Scientist: The site's signature residue is the serine of an Asp-Ser-Ile motif, where acyl carrier proteins typically carry their phosphopantetheine arm. Our target is an acyl carrier protein from Psychroflexus: MKDKLIEEFKDILELEDETIEAESNFRDYDDWDSIAALSVMAYLDSEFNFSIKAEDFKQINTINQLVALMNKNA

The starting binder is an antibody Fv, with heavy and light chains each numbered sequentially: VH: QVQLVESGGGVVQPGRSLRLSCAASGFTDSINVDHWVRQTTGKGLEWVAIIGGSPTPTYYADSVKGRLTISRDNSKNTLYLQMNSLRVEDTALYYCARGEELGGRRRPGFVIWGQGTMVTVSS VL: DIQMTQSPSTLSASVGDRVTITCRASQSVKGSVAWYQQKPGKAPNLLIYKASNLQSGVPSRFSGSGSGTEFTLTISSLQPDDFATYYCQQQYDLVTFGQGTRVEIK

A model of the two together, with the target as the first chain:
């Protein structure tokens, strides 16, 4: 789960030669925007069958927080 | 050639409904993020709604929330805007636009636009 | 809502002039600003994305700069084809367009 999310965030944030740390605030990256947020939420639904509301996603800033939320609701 | 073509515009009375369509052709990717944007002489460009590829999630501008509904049928490569309880201020040229193109890369901005379909709400 | 405020609203210029259009966001949008050109009867055309990246096929006389809350579109030497209306747009938090700047022949 976490490794797949890291790879998807790298693709969305266009991090070709670097990775994103699971504790890093992904909202601080230059390529983060509304399209990135929509792409992440669509990925969660398609890959993990996990639907997240936009208002709940606004509370998530790191991949570790996202994994924790997904595991709690599994 | 990649193309977006809007249709379904017309003249309607306030309180009525109208459904706009946006046909996509020439795209090889089946998953795209799509928008409706409208334009008036008084307000210029105004973003209306966005839809994800699967086809969720959806978001709306506050001015249209609860009255307009964006949707898509991926099997027909068609984007829709269901417009209910239309008001005079909804009078505009309605564009569909696509923020990403072939290859799945996340490109900011709206690269592909249709030519627009006119909606006139008047009594 | 993030508001995008363009200035000036209208600009009169001559061919060969350097033209500068400013867009201010009501809060930080980082680099998530695009610029569009629109001619009467046509759909908008993307010029600049992520504040400073030139879209493919756009002449190099167009450039963008800025980050955070203040952004600039510059045309280094205005050409006859550049008389149009220009819009800034943020997509950091949903999508908002500026009011537009009309560039006219002086």
């Amino acid at each position: 789960m976490k490794d797949k999310l890291i790879e998807e965030f790298k693709d969305i944030l266009e991090l070709e030669d670097e990775t994103i740390e699971a504790e890093s605030n992904f909202r601080d990256y230059d390529d983060w925007d509304s399209i990135a947020a929509l792409s992440v939420m669509a990925y969660l639904d398609s890959e993990f069958n996990f639907s997240i509301k936009a208002e709940d996603f606004k509370q998530i800033n790191t991949i570790n927080q996202l994994v924790a939320l997904m595991n709690k609701n599994a | 050639q990649v193309q977006l073509v809007e249709s379904g515009g017309g003249v309607v009375q306030p309180g009525r409904s109208l459904r706009l369509s946006c046909a996509a052709s020439g795209f090889t990717d089946s998953i795209n993020v799509d928008h409706w944007v409208r334009q008036t002489t008084g307000k210029g460009l105004e973003w209306v709604a966005i839809i994800g590829g699967s086809p969720t999630p959806t978001y709306y501008a506050d001015s249209v929330k609860g009255r307009l509904t964006i949707s898509r049928d991926n099997s027909k490569n068609t984007l829709y805007l269901q417009m209910n309880s239309l008001r005079v201020e909804d009078t505009a040229l309605y564009y569909c636009a696509r923020g990403e193109e072939l290859g799945g890369r996340r490109r900011p901005g709206f690269v592909i636009w249709g030519q627009g379909t006119m909606v006139t709400v008047s009594s | 809502d993030i508001q995008m405020t363009q200035s000036p609203s209208t600009l009169s210029a001559s061919v060969g002039d350097r033209v500068t259009i400013t867009c201010r966001a009501s809060q930080s949008v980082k680099g998530s600003v695009a610029w569009y050109q629109q001619k009467p009867g046509k759909a908008p055309n993307l010029l600049i994305y992520k504040a400073s990246n030139l879209q493919s096929g756009v002449p190099s006389r167009f450039s963008g700069s800025g980050s955070g809350t203040e952004f600039t579109l510059t045309i280094s030497s205005l050409q006859p084809d550049d008389f149009a209306t220009y819009y800034c747009q943020q997509q950091y938090d949903l999508v908002t367009f500026g009011q537009g700047t009309r560039v006219e022949i002086k």

Colleague: Every structure and effect we discuss is computed, not measured.

Scientist: Take light Asp93Asn, in CDR-L3. The starting design has no reliable pose, so its contacts are unknown. Is this mutation expected to enhance or reduce affinity?

Colleague: Expected to do neither. Removing the charge leaves the pose unresolved, and the start remains our reference, the best design so far.

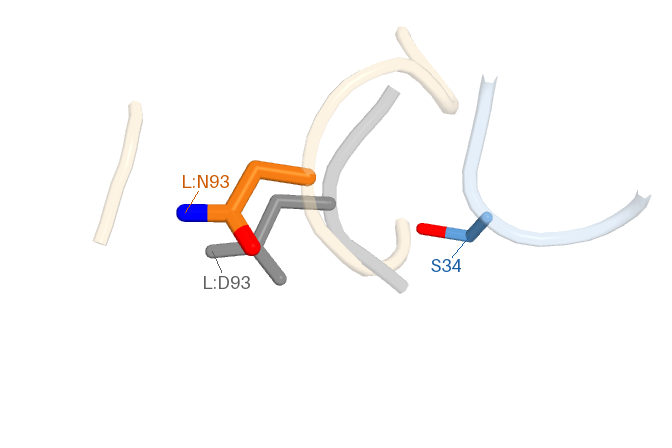
Light Asp93Asn near target Ser34, with the old side chain gray, the new one orange and the target blue. Only one of the repeated predictions is pictured each time, with dashes for its possible hydrogen bonds; the text goes by what most predictions agree on, which may be fewer bonds.

Scientist: Heavy Ser54Asp adds an acid to CDR-H2. Would you keep it or drop it?

Colleague: Either way; predicted binding doesn't shift. The aspartate only grazes target Ser46, probably too little to matter. The reference stands.

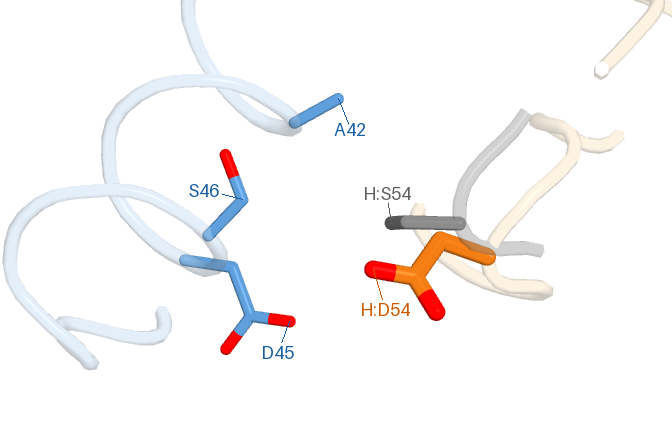
Heavy Ser54Asp with target Ala42, Asp45 and Ser46.

Scientist: Is heavy Ser54Thr/Tyr59His, in the same loop, a stronger or weaker binder than the reference?

Colleague: Predicted to be about on par. It also lacks a settled pose, so there are no contacts to interpret.

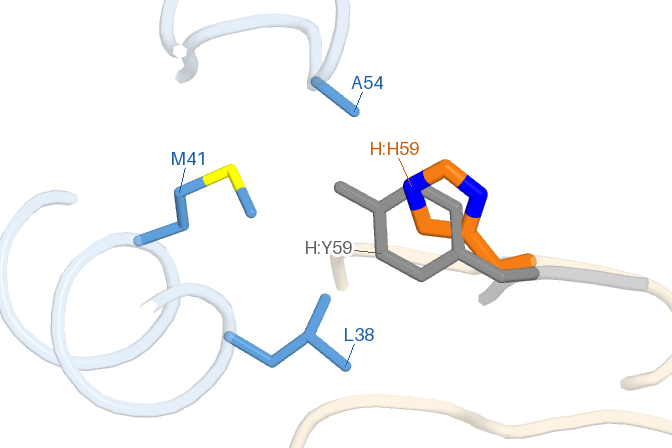
Heavy Tyr59His with target Leu38, Met41 and Ala54.

Scientist: Heavy Pro57Val/light Gln91Glu, in CDR-H2 and CDR-L3: good idea or bad idea?

Colleague: Neither, really. Modelled binding holds steady. Heavy Val57 rests against target Leu38 and Met41, and light Glu91 hydrogen-bonds through its backbone to target Ser34, but these contacts bring no net gain.

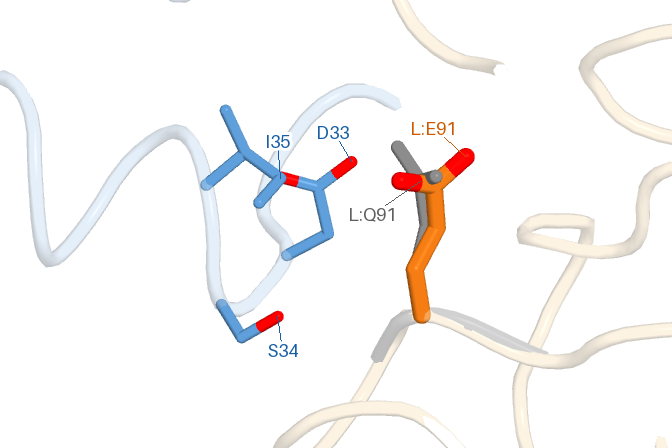
Light Gln91Glu with target Asp33, Ser34 and Ile35.

Scientist: Heavy Ile50Phe/light Gln91Ala enlarges a CDR-H2 side chain and trims one in CDR-L3. Should we expect higher or lower affinity?

Colleague: No real change is expected. Heavy Phe50 meets target Leu38, and light Ala91 bonds to target Ser34 just as glutamate does, since those bonds use its main chain.

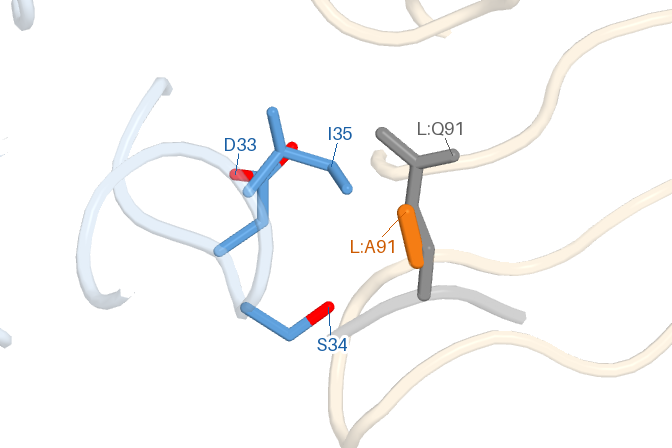
Light Gln91Ala with target Asp33, Ser34 and Ile35.

Scientist: Heavy Arg105Tyr trades a CDR-H3 charge for an aromatic ring. Keep or drop?

Colleague: It makes little difference to computed binding. The tyrosine finds no consistent partner on the target, and we stay with the start.

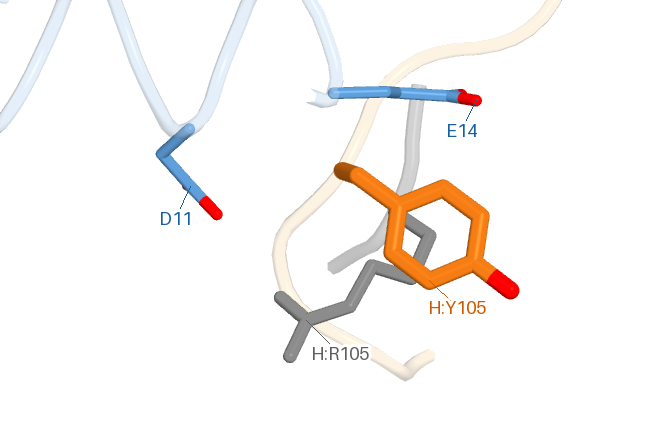
Heavy Arg105Tyr with target Asp11 and Glu14.

Scientist: Does light Lys30Trp, in CDR-L1, make a stronger or weaker binder?

Colleague: Weaker, by prediction. Losing a positive charge may hurt against so acidic a target, but without a dependable pose, contacts can't explain it.

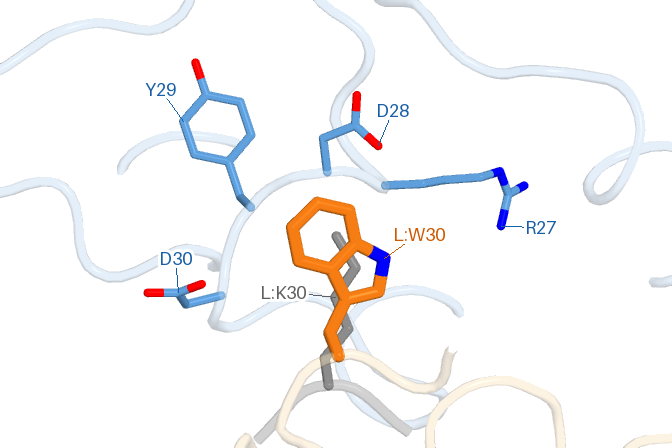
Light Lys30Trp with target Arg27, Asp28, Tyr29 and Asp30.

Scientist: Heavy Gly52His/Thr56Ser changes two CDR-H2 residues whose contacts are likewise unknown. Good idea or bad?

Colleague: Good idea; predicted affinity rises sharply, and this mutant becomes the reference. Heavy His52 lies against target Leu38 and Ala42, while heavy Ser56 makes no lasting contact. Plausibly the ring covers a hydrophobic helix face that glycine cannot reach, though neither mutation appears alone, so the credit belongs to the pair.

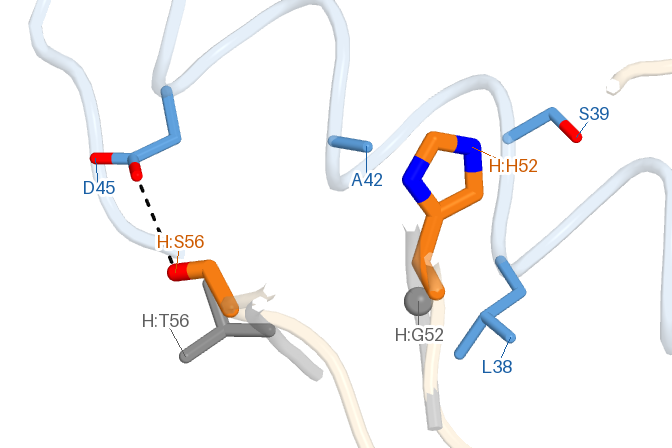
Heavy Gly52His/Thr56Ser with target Leu38, Ser39, Ala42 and Asp45.

Scientist: In this reference, heavy Tyr59 contacts target Leu38 and Ala54, and light Ser32, in CDR-L1, brushes target Trp32 and Asp33. Is heavy Tyr59Glu/light Ser32Gly expected to enhance or reduce affinity?

Colleague: Expected to reduce it. Heavy Glu59 keeps target Ala54 but loses Leu38, and light Gly32 has no stable contact. A carboxylate probably suits that greasy patch poorly, although the glycine may share the blame.

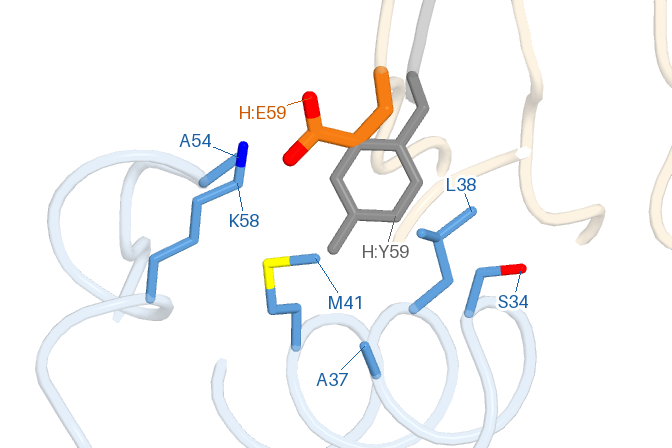
Heavy Tyr59Glu with target Ala37, Leu38, Met41, Ala54 and Lys58.

Scientist: Heavy Pro57 sits against target Leu38, Met41 and Ala42. Would you keep or drop heavy Pro57Trp?

Colleague: Drop it; predicted binding suffers badly. Tryptophan still reaches target Leu38 and Met41 but loses Ala42, and a new backbone hydrogen bond from heavy Arg106 to target Glu14 doesn't compensate. Compact, rigid proline likely fits this helix face better than a bulky indole.

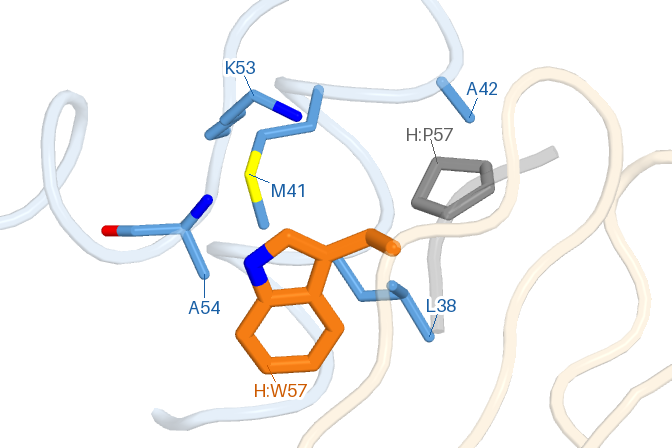
Heavy Pro57Trp with target Leu38, Met41, Ala42, Lys53 and Ala54.

Scientist: Light Gln91 now hydrogen-bonds through its backbone to target Ser34. Is light Gln91Glu alone stronger or weaker than the reference?

Colleague: Predicted to be weaker. The backbone bonds survive, but the new carboxylate sits near target Asp33, suggesting repulsion. The same mutation shows no cost alongside heavy Pro57Val in the starting design, perhaps because there is no settled interface there to spoil. Here, an added contact between heavy Arg105 and target Glu14 fails to rescue it.

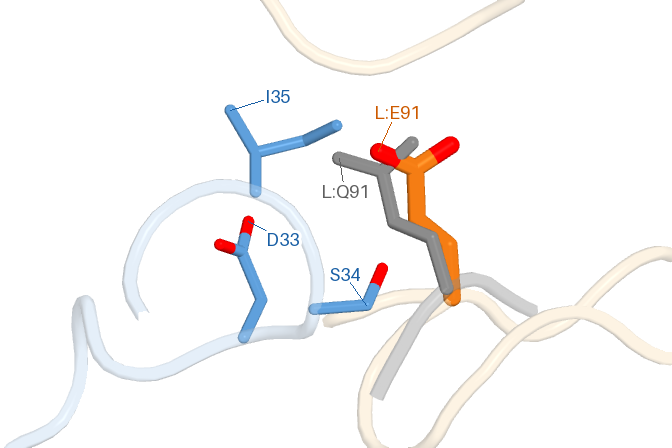
Light Gln91Glu with target Asp33, Ser34 and Ile35.

Scientist: In CDR-H3, neither heavy Gly104 nor Pro108 holds a consistent target contact. Heavy Gly104Ile/Pro108Gly: good idea or bad?

Colleague: Good idea; computed affinity rises, making this the reference. Heavy Ile104 merely skims target Glu14, and heavy Gly108 has no regular partner. Their neighbours gain more: heavy Arg106 makes a backbone hydrogen bond to target Glu14, and heavy Glu100 presses on target Ile35, though it also nears the like-charged Asp33. The pair may work by reshaping the loop.

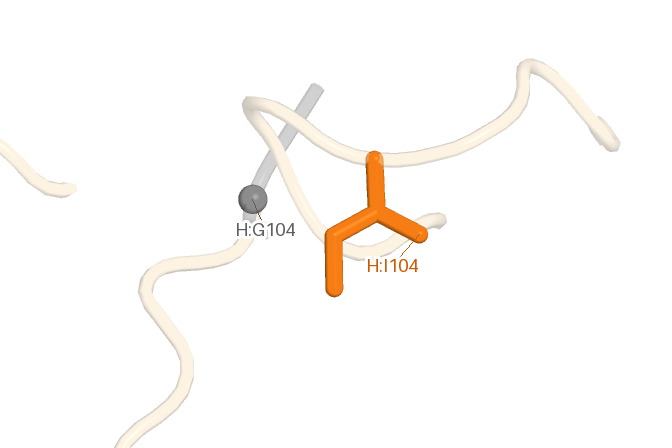
Heavy Gly104Ile, with the old binder laid onto the new pose and no target residue close enough to draw.

Scientist: Heavy Tyr59 now touches target Ala37, Leu38, Met41 and Ala54. Is heavy Tyr59Leu expected to be affinity-enhancing or affinity-reducing?

Colleague: Expected to be enhancing, so it joins the reference. Leucine contacts only target Leu38, while heavy Arg105 gains a salt bridge with target Glu16. Unlike glutamate, leucine preserves the hydrophobic contact with Leu38, and being smaller than tyrosine, it may let the antibody settle more favorably. Touching more residues isn't automatically better.

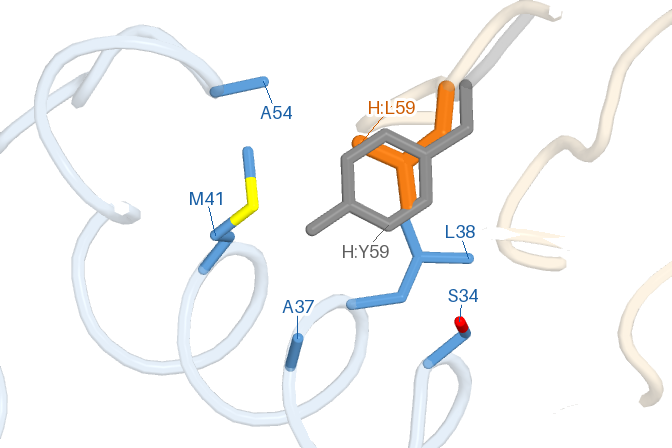
Heavy Tyr59Leu with target Ser34, Ala37, Leu38, Met41 and Ala54.

Scientist: Light Gly31, in CDR-L1, has no firm contact. Light Tyr92, in CDR-L3, leans on target Trp32, hydrogen-bonds to the backbone of target Arg27, and uses its own backbone to hold target Ser34. Keep or drop light Gly31Ser/Tyr92His?

Colleague: Either way; predicted binding is about the same, so the reference stays. Light Ser31 finds no partner. Light His92 keeps a backbone link to target Ser34 and, in place of tyrosine's other contacts, hydrogen-bonds to the backbone of target Trp32. That looks like a roughly even exchange between polar aromatic rings.

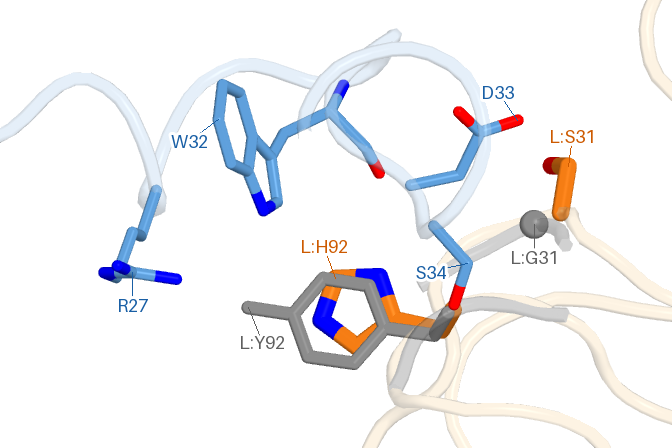
Light Gly31Ser/Tyr92His with target Arg27, Trp32, Asp33 and Ser34.

Scientist: Heavy Ser56 just reaches target Ala42, and heavy Pro57 still covers target Leu38, Met41 and Ala42. Is heavy Ser56Glu/Pro57Gly stronger or weaker?

Colleague: Far weaker, in the prediction. Heavy Glu56 only grazes target Ala42, and heavy Gly57 scarcely meets target Leu38 and Ala42. Heavy His52 loses target Ala42, and heavy Glu100 leaves target Ile35 and Asp33. Heavy Pro55 picks up target Ala42 and light Lys30 forms a salt bridge with target Asp28, but that isn't enough. Losing proline's shape is a likely cause, consistent with the tryptophan mutant, though the glutamate may contribute.

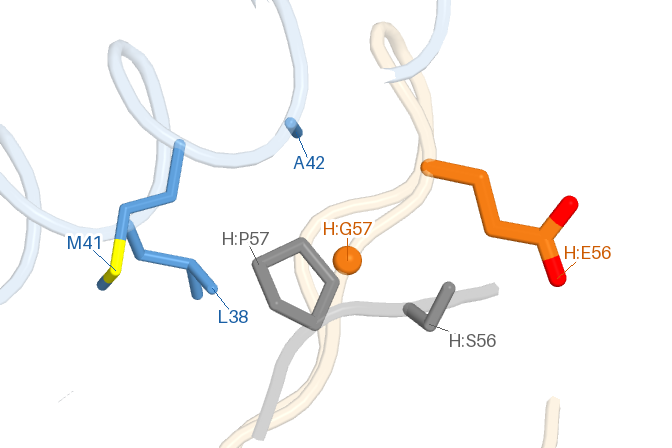
Heavy Ser56Glu/Pro57Gly with target Leu38, Met41 and Ala42.

Scientist: Which design comes out best overall?

Colleague: Heavy Gly52His/Thr56Ser/Tyr59Leu/Gly104Ile/Pro108Gly, with the light chain unchanged. It has a confidently modelled interface and is predicted to bind far better than the start. Its sequence is: VH: QVQLVESGGGVVQPGRSLRLSCAASGFTDSINVDHWVRQTTGKGLEWVAIIHGSPSPTLYADSVKGRLTISRDNSKNTLYLQMNSLRVEDTALYYCARGEELGIRRRGGFVIWGQGTMVTVSS VL: DIQMTQSPSTLSASVGDRVTITCRASQSVKGSVAWYQQKPGKAPNLLIYKASNLQSGVPSRFSGSGSGTEFTLTISSLQPDDFATYYCQQQYDLVTFGQGTRVEIK

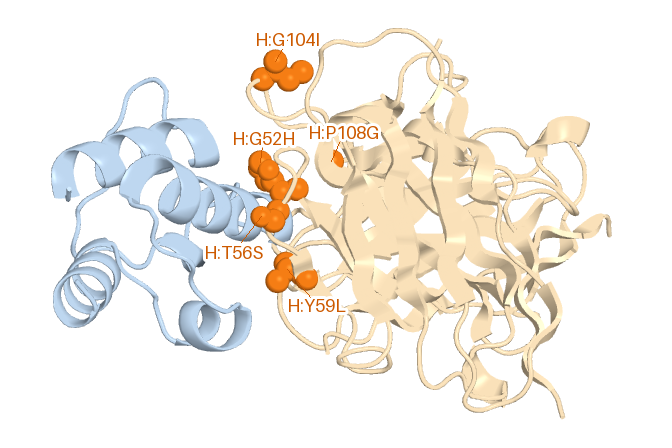
The final complex, with the target pale blue, the binder pale orange and side chains that differ from the start as orange spheres.

Scientist: So what does this target want from a binder?

Colleague: On the target's Leu38, Met41 and Ala42 helix face, the predictions favor compact, mostly nonpolar side chains: heavy Ile50, His52, Pro57 and Leu59. Target Ile35 is covered by heavy Val33, Glu100 and Arg106. Target Ser34 takes hydrogen bonds from the backbones of light Gln91, Tyr92 and Leu94, with a polar aromatic at light 92 beside target Trp32.

Around the acidic loops, they favor positive charges. Heavy Arg105 pairs with target Glu16, heavy Arg106 with target Asp33, and light Lys50 with target Asp31, while light Lys30 contacts target Asp28 and Asp30.

They argue against tryptophan at heavy 57 or light 30, and against an acid at light 91, even though heavy Glu100 is tolerated near the same target Asp33. Glycine at heavy 57 and glutamate at heavy 59 also look worth avoiding, with less certainty because each comes with another mutation.